Designing an antibody against an Echinicola acetyltransferase

Let's begin with an arginine. It stood on a helix of our target, a GNAT family acetyltransferase from Echinicola, and acidic side chains from both chains of the starting antibody Fv gathered around it. Every structure and binding effect I describe was predicted by computation, and none was measured in a laboratory.

The target sequence: MTDQVTIRCGAESMDVHAVHQYLSEVSYWARDIDFKKVQDSIEHSFCAGAFIGNEQVGFVRAVTDYTTFAWVSDVYILEEFSGKGIGQQMLREFLGQEWFGDLRRVMLATKDAHSLYEKFDFMPLDKPEMFMQVLSDKFTLL

The starting design: VH: QVQLVQSGAEVKKPGASVKVSCKAFGYNFTTSSIHWVRQAPGQGLEWVGWITPYNGKTNYAQKFQGRVTMTRDTSISTAYMELSRLRSDDTAVYYCARKKGFGLELAIWGQGTMVTVSS VL: DIQMTQSPSSVSASVGDRVTIACRASESILVDVNWYQQRPGKAPQLLIYAASKLQSGVPSRFSGSGSGTDFTLTINSLQPEDFATYYCQQDFSTPYTFGGGTKLEIK

The two are predicted to dock like this:
Amino acid sequence: MTDQVTIRCGAESMDVHAVHQYLSEVSYWARDIDFKKVQDSIEHSFCAGAFIGNEQVGFVRAVTDYTTFAWVSDVYILEEFSGKGIGQQMLREFLGQEWFGDLRRVMLATKDAHSLYEKFDFMPLDKPEMFMQVLSDKFTLL
Amino acid sequence: QVQLVQSGAEVKKPGASVKVSCKAFGYNFTTSSIHWVRQAPGQGLEWVGWITPYNGKTNYAQKFQGRVTMTRDTSISTAYMELSRLRSDDTAVYYCARKKGFGLELAIWGQGTMVTVSS
Amino acid sequence: DIQMTQSPSSVSASVGDRVTIACRASESILVDVNWYQQRPGKAPQLLIYAASKLQSGVPSRFSGSGSGTDFTLTINSLQPEDFATYYCQQDFSTPYTFGGGTKLEIK
């Protein structure tokens, strides 16, 4: 069937233009992001994408050293494909890499997808005060 | 070795309650949800629900909502399932299980606890 | 709730045979199906997850396939230790329902 969802892993499998279009034009967290920044972020991350045929309908990446820590970021499913379980299938493949199990900590931030990530045992920080940040001068605080 | 060890068999009368324990070994208990699955004699498997040990959040199958309570004591790495207002058709082996790594599949199972409900 | 209809309910086979067990979901669950083996008096053991992925330590004679609503477990070249009951399970959405089971008996 031509409508089967497939998950592809690796930066080389990503449609960088499609990912950039979503992040820059649709996302609330990366609005107006430069194409070169998206390209560079993909090249330096472990990535997975959900595809129907050759159309990329979902994306996820981790900033990681593959051995101690991962920051999961830029997770999306295109709106017309949401609510169909594709995000769960993509995350299952993405997190199913053996090296994820060797990491001491895997982190993400989410506004509204807590129930999905809880299926994968993500949980709120028990001591959020142990985490500190410096935000760029170019961001409005949310 | 990662393992789950459950409490011993129970015999109960209709209308009573039962509390089954599941003690975890060999991993950080707070890092993985504990699922409960039951199996009536000669029958198939039936998912009851899960508990997240970190914060005690639960998700129950609707069939058991109002009769099941899942709890945990993180200080002794133990999860509990309590089923109230027991009926004869609650007679079953009750298993606890956990997922492997970041997957969803139940890879590690306790040995099971037989609960018999009879007049 | 998503119902998992498993067939056949039992099968009789000989060592060396190839056996195929089917599982049908009441709605599309993509690839979110697991397969378990249960020997009498023992807890279930995971064989296959995500429809087709082999659990660590499981012999390669076990394989899974399917997506959407129709799934199969195949055992090639049956061994004496494979005579057990087999269950499919969906983990697409709660409650995580199981199929009714397939008892594989020696002929």

H: and L: mark the antibody's heavy and light chains, and residues without a prefix belong to the target. Numbering runs sequentially along each chain and follows no antibody scheme.

That arginine was Arg92, and it formed salt bridges with H:Glu105, L:Asp32 and L:Asp91. Elsewhere the charges were reversed, with the target's Asp121 meeting H:Lys99. From CDR-H3, H:Phe102 reached a hydrophobic patch made of Leu95, Phe100, Val106 and Phe122.

The first step tried H:Lys99 to Trp, L:Asp32 to Glu and L:Phe92 to Lys; binding dropped sharply, per the model. The lysine had paired with Asp121, the aspartate had held Gln88 and Arg92, and the phenylalanine had rested against Lys84 and Gly85. The variant could not be placed reliably, so its new contacts were unknown. Losing a salt bridge, lengthening an acid and putting a positive charge beside Lys84 could each have hurt.

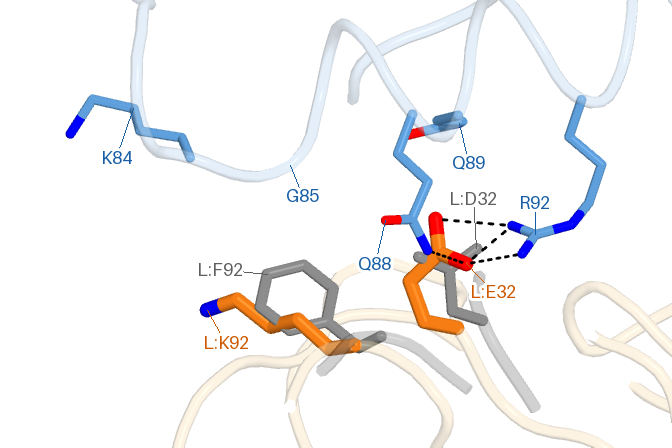
L:Phe92 to Lys and L:Asp32 to Glu near Lys84, Gly85, Gln88 and Arg92, with old side chains gray, new ones orange and target residues blue. Here and below, any dashes link polar atoms that lie close in one sampled model; only those that persist from model to model count as bonds in the text.

When H:Lys99 to Phe and L:Asp91 to Leu were modeled on the starting design, the complex was greatly destabilized. Both original residues had made salt bridges, to Asp121 and Arg92 respectively. No dependable structure emerged, but a reasonable inference is that hydrophobic replacements left those target charges poorly compensated.

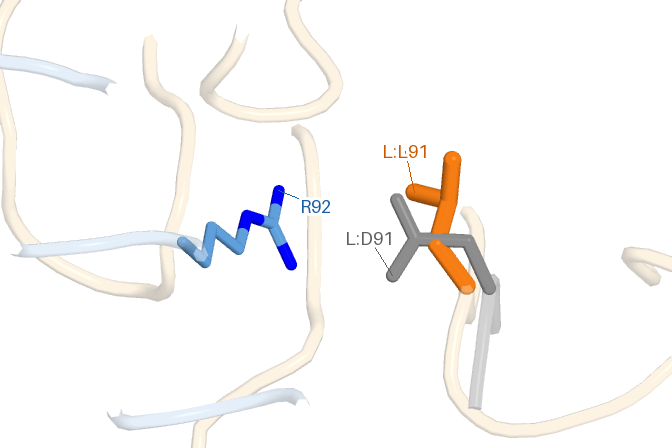
L:Asp91 to Leu beside the target's Arg92.

With H:Leu104 to Asn, L:Lys53 to Arg and L:Phe92 to Leu, the antibody was predicted to bind far less tightly. H:Leu104, in CDR-H3, had nestled among Gln88, Arg92, Lys119 and Phe120, while L:Lys53 had paired with Glu93. Long polar side chains have greasy stems, which should suit leucine better than asparagine. With three swaps and no trustworthy arrangement to inspect, though, the cause stayed open.

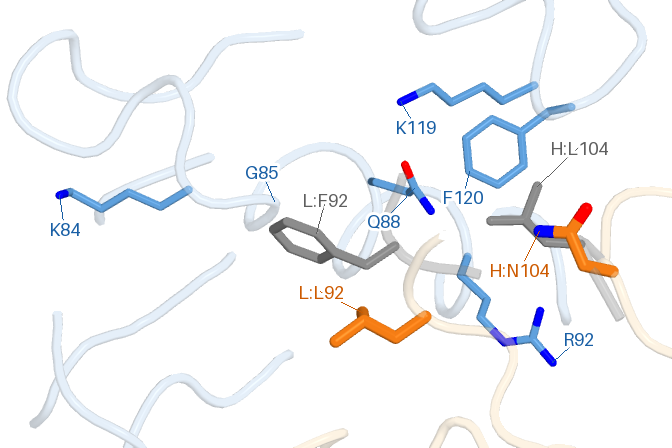
H:Leu104 to Asn and L:Phe92 to Leu, with Lys84, Gln88, Arg92, Lys119 and Phe120.

The computed affinity conferred by H:Ser33 to Ala and H:Lys99 to Trp trailed that of the best design so far by a wide margin. Both positions faced Asp121, the CDR-H1 serine through hydrogen bonds and the lysine through its charge. The new binding geometry was uncertain, but the swaps removed a hydroxyl and an ammonium group, both natural partners for a carboxylate.

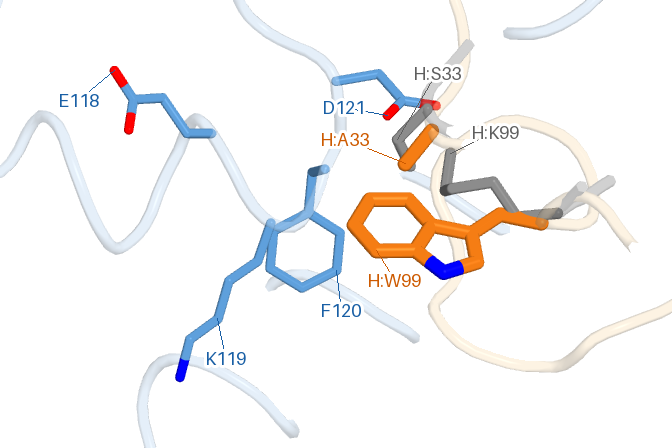
H:Lys99 to Trp and H:Ser33 to Ala, with Glu118, Lys119, Phe120 and Asp121.

Here's what H:Leu104 to Phe, L:Val31 to Ala and L:Asp91 to Arg did: they lowered predicted affinity steeply. L:Val31 had leaned on Gln89, and alanine offered less surface for that. Phenylalanine may have crowded the leucine's niche, and arginine put a like charge where an acid had served Arg92. These remained guesses, since the model settled on no clear complex.

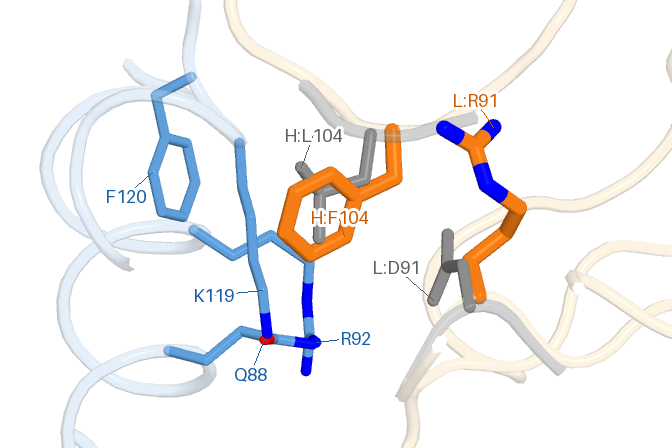
H:Leu104 to Phe and L:Asp91 to Arg, with Gln88, Arg92, Lys119 and Phe120.

The next step tried H:Phe102 to Val and L:Asp32 to Gln; modeled binding fell a long way. Again the new contacts could not be read. A short, branched valine might not have reached the hydrophobic patch that the ring had covered, and glutamine, though able to hydrogen bond, could not replace the salt bridge to Arg92.

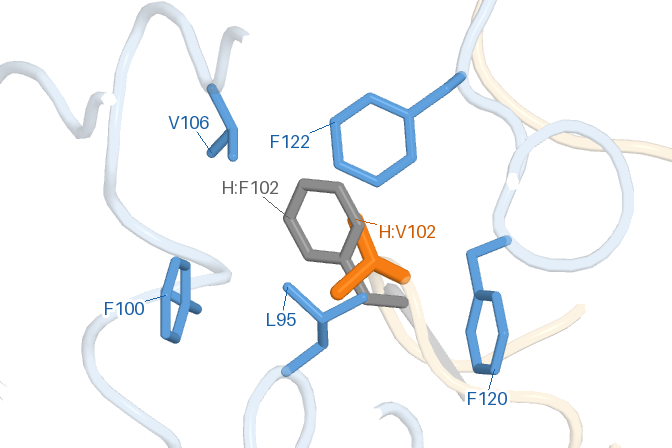
H:Phe102 to Val, with Leu95, Phe100, Val106 and Phe122.

When H:Asn55 to Asp, H:Phe102 to Asn and L:Phe92 to Trp were modeled, the complex was strongly destabilized. H:Asn55 had only grazed Pro124, whereas both phenylalanines had been well engaged. Without a credible structure, I can only suggest that a polar amide suited the hydrophobic patch poorly, or that tryptophan was too bulky beside Lys84 and Gly85.

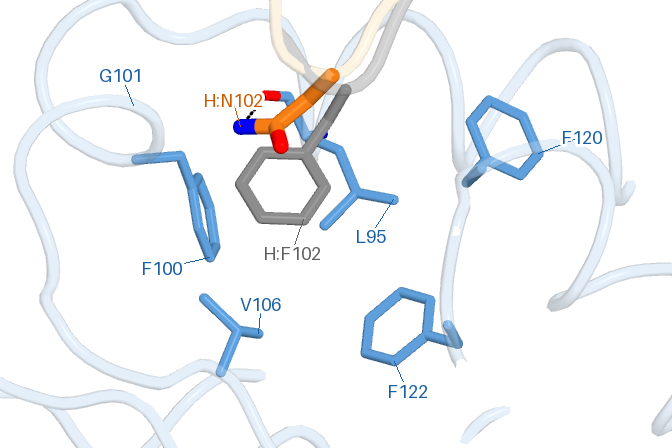
H:Phe102 to Asn, with Leu95, Phe100, Val106 and Phe122.

With H:Lys57 to Tyr and H:Phe102 to Tyr, the antibody appeared in the model to bind less tightly. The salt bridge from CDR-H2 to Glu118 gave way to a glancing touch. H:Tyr102 kept Leu95, Phe100 and Val106 but lost Phe122, perhaps because its hydroxyl was awkward in oily surroundings. Further off, Arg92 lost its contacts with H:Glu105, L:Asn34 and L:Ala50. Either swap could have been responsible.

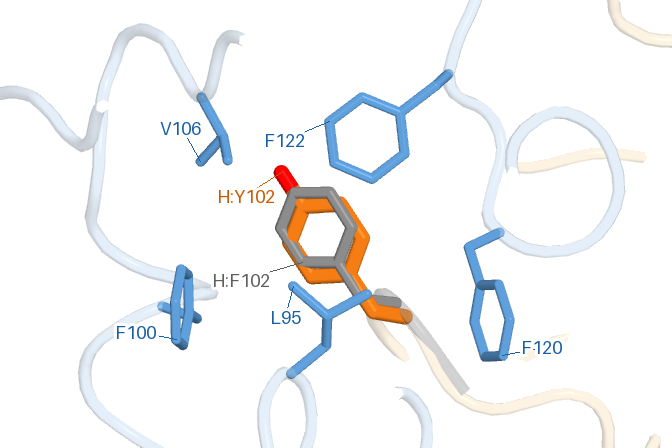
H:Phe102 to Tyr, with Leu95, Phe100, Val106 and Phe122.

The predicted affinity conferred by H:Lys99 to Leu, H:Phe102 to Leu and H:Glu105 to Leu fell far short of the best design so far, which was still the starting one. CDR-H3 gave up its charged partners for both Asp121 and Arg92, along with its ring on the hydrophobic patch. No reliable placement was found, and this step alone could not separate those losses.

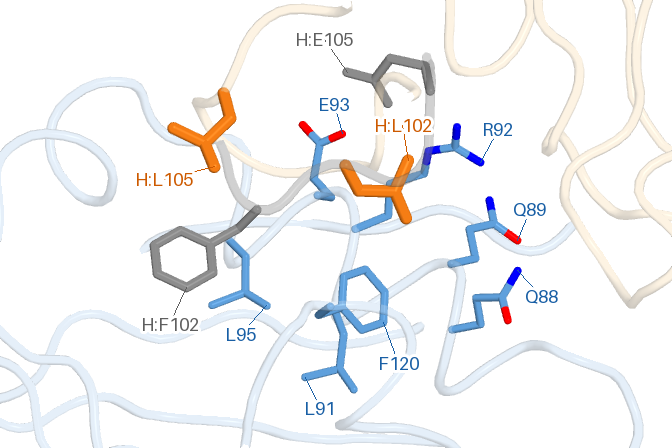
H:Phe102 to Leu and H:Glu105 to Leu, laid onto the earlier design's pose, with Gln88, Arg92, Leu95 and Phe120.

Here's what H:Lys100 to Ser and H:Phe102 to Leu did: they raised predicted affinity, and both were carried forward. The contacts did not explain the gain. Neither H:Lys100 nor its replacement touched the target consistently, H:Leu102 kept only Leu95 and Phe100, and H:Tyr54 stopped packing against Pro124. Still, leucine was evidently acceptable in this company, which suggests that the previous step had suffered mainly from its other swaps.

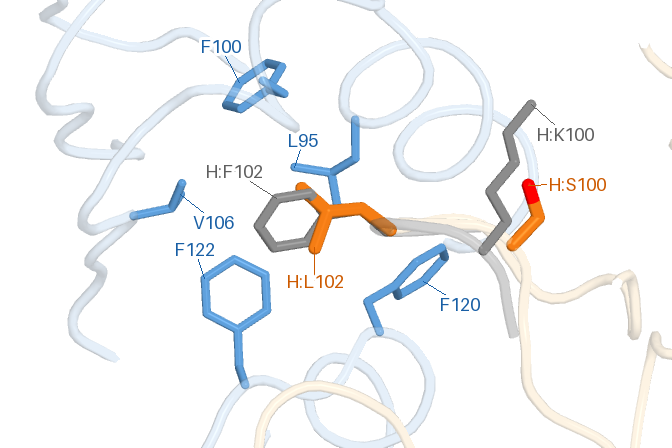
H:Phe102 to Leu and H:Lys100 to Ser, with the target's Leu95, Phe100, Val106 and Phe122.

On that new base, a step tried H:Gly101 to Asn and L:Phe92 to Asp; binding dropped, per the model. The asparagine, like the glycine, merely brushed Asp121. The aspartate made a backbone hydrogen bond to Lys119, but gave up the one to Gln88 and the packing against Lys84 and Gly85. Meanwhile H:Leu102 traded Leu95 for a backbone hydrogen bond to Asp121, and H:Tyr54 lost its bond to the Asp126 backbone. The new polar contacts apparently did not repay the losses.

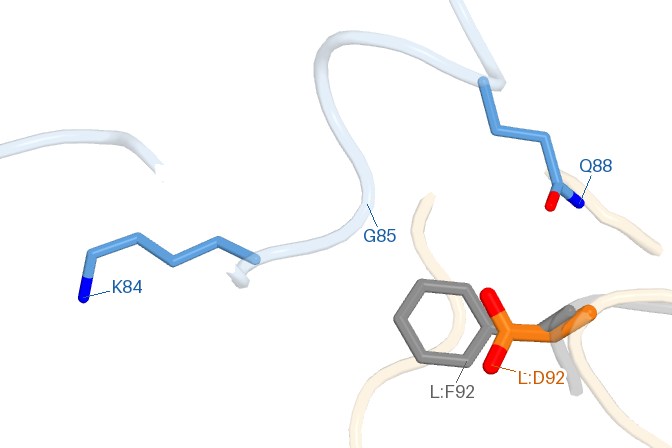
L:Phe92 to Asp, with Lys84, Gly85 and Gln88.

When L:Lys53 to Arg, L:Asp91 to Gln and L:Phe92 to Trp were modeled, the complex was severely destabilized. Arginine preserved the charge that had faced Glu93, but glutamine removed an acid from Arg92, and tryptophan enlarged the ring beside Gly85. The geometry was unresolved, although the result echoed the earlier steps that had replaced L:Asp91 or L:Phe92 in CDR-L3.

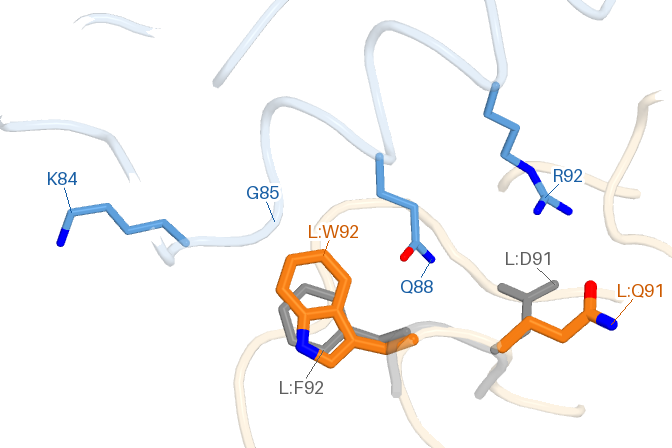
L:Phe92 to Trp and L:Asp91 to Gln, with Lys84, Gly85, Gln88 and Arg92.

With H:Thr52 to Lys, H:Asn55 to Tyr and L:Leu30 to Asn, the antibody was predicted to bind more tightly, and this became the best design so far. In CDR-H2, the threonine had lain against Met123. The longer lysine formed a salt bridge with Asp121, packed against Glu118 and hydrogen bonded to its backbone. H:Tyr55 covered Met123 and Pro124, where the asparagine had by then made no lasting contact.

In CDR-L1, leucine's packing against Gly85, Ile86 and Gln89 gave way to hydrogen bonds from asparagine to the backbone of Lys84 and Gly85, while L:Phe92 let go of Lys84. Loops often leave backbone groups free for such polar partners. Each swap made chemical sense, but none could take the credit alone.

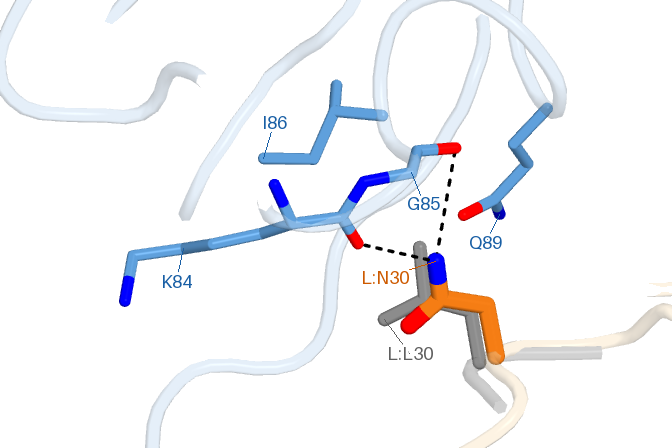
L:Leu30 to Asn, with Lys84, Gly85, Ile86 and Gln89.

The computed affinity conferred by H:Lys57 to Asn and H:Gly101 to Tyr exceeded that of the best design so far, and both swaps were kept. The salt bridge to Glu118 disappeared, with H:Asn57 finding no stable partner, and H:Lys52 ceased packing against that glutamate. However, H:Tyr101 now lay against the target's own Gly101, where the antibody's glycine had held nothing steadily. A glycine leaves the backbone exposed, which can suit a flat ring. H:Tyr55 also gained packing against Asp126 and a hydrogen bond to its backbone, and H:Lys99 bonded to the backbone of Lys119. Together these gains may have outweighed the lost charge pair.

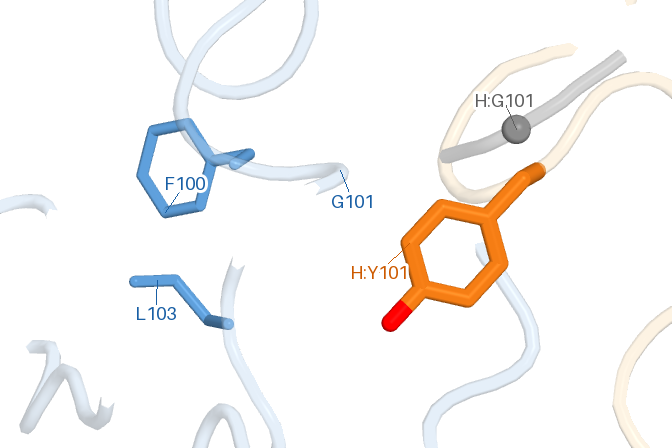
H:Gly101 to Tyr, with the target's Phe100, Gly101 and Leu103.

Here's what H:Ser33 to Tyr and L:Ala50 to Asp did: they lowered predicted affinity drastically, and neither was kept. The serine's backbone had bonded to Asp121, and the alanine had sat against Arg92. Another acid near that arginine might sound attractive, but it would have joined an already acidic cluster, and both swaps added bulk at close quarters. Crowding or repulsion seemed plausible, though there was no firm structure to check.

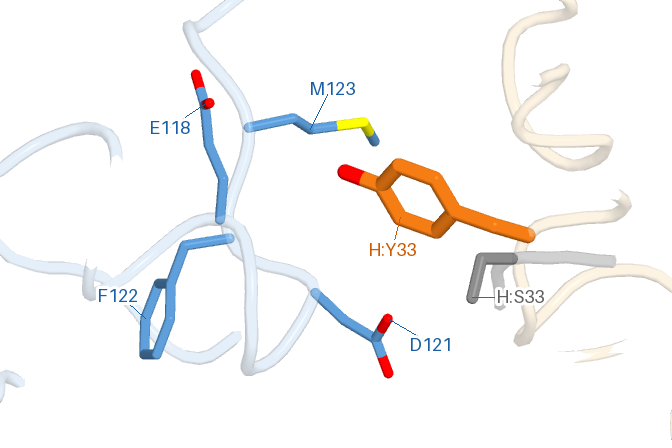
H:Ser33 to Tyr, with Glu118, Asp121, Phe122 and Met123.

The best design overall therefore carried H:Thr52 to Lys, H:Asn55 to Tyr, H:Lys57 to Asn, H:Lys100 to Ser, H:Gly101 to Tyr, H:Phe102 to Leu and L:Leu30 to Asn. It was predicted to bind far better than the start, and its interface was modeled with confidence.

The final design: VH: QVQLVQSGAEVKKPGASVKVSCKAFGYNFTTSSIHWVRQAPGQGLEWVGWIKPYYGNTNYAQKFQGRVTMTRDTSISTAYMELSRLRSDDTAVYYCARKSYLGLELAIWGQGTMVTVSS VL: DIQMTQSPSSVSASVGDRVTIACRASESINVDVNWYQQRPGKAPQLLIYAASKLQSGVPSRFSGSGSGTDFTLTINSLQPEDFATYYCQQDFSTPYTFGGGTKLEIK

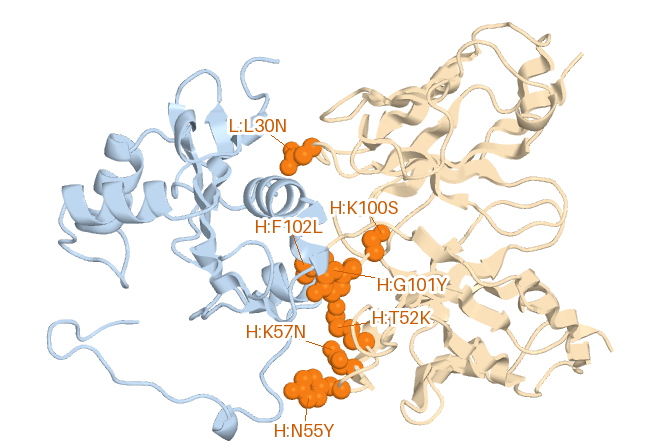
The whole final complex, with the target pale blue, the antibody pale orange and the side chains that differ from the start as orange spheres.

So what did this target want? The predictions favored complementary charges around Arg92 and Asp121. For the arginine, that meant the acids H:Glu105, L:Asp32 and L:Asp91, supported by L:Asn34 and a small L:Ala50, with L:Lys53 meeting neighboring Glu93. For the aspartate, it meant H:Lys99 and H:Lys52, alongside a small H:Ser33.

Around those centers, they favored hydrophobic side chains, with H:Leu102 on Phe100, H:Leu104 beside Phe120 and L:Phe92 over Gly85. The preferred design also laid H:Tyr54 and H:Tyr55 along the loop from Met123 to Asp126, set H:Tyr101 on the target's Gly101, and offered the amide of L:Asn30 to the backbone at Lys84 and Gly85. The salt bridge to Glu118 was expendable in that setting.

The predictions went against designs that removed or reversed the charges facing Arg92 and Asp121, put polar residues in place of the hydrophobic ones in CDR-H3, replaced L:Phe92, or enlarged H:Ser33 and L:Ala50 together. Because every step combined swaps, these preferences are firmer for the combinations than for any single residue.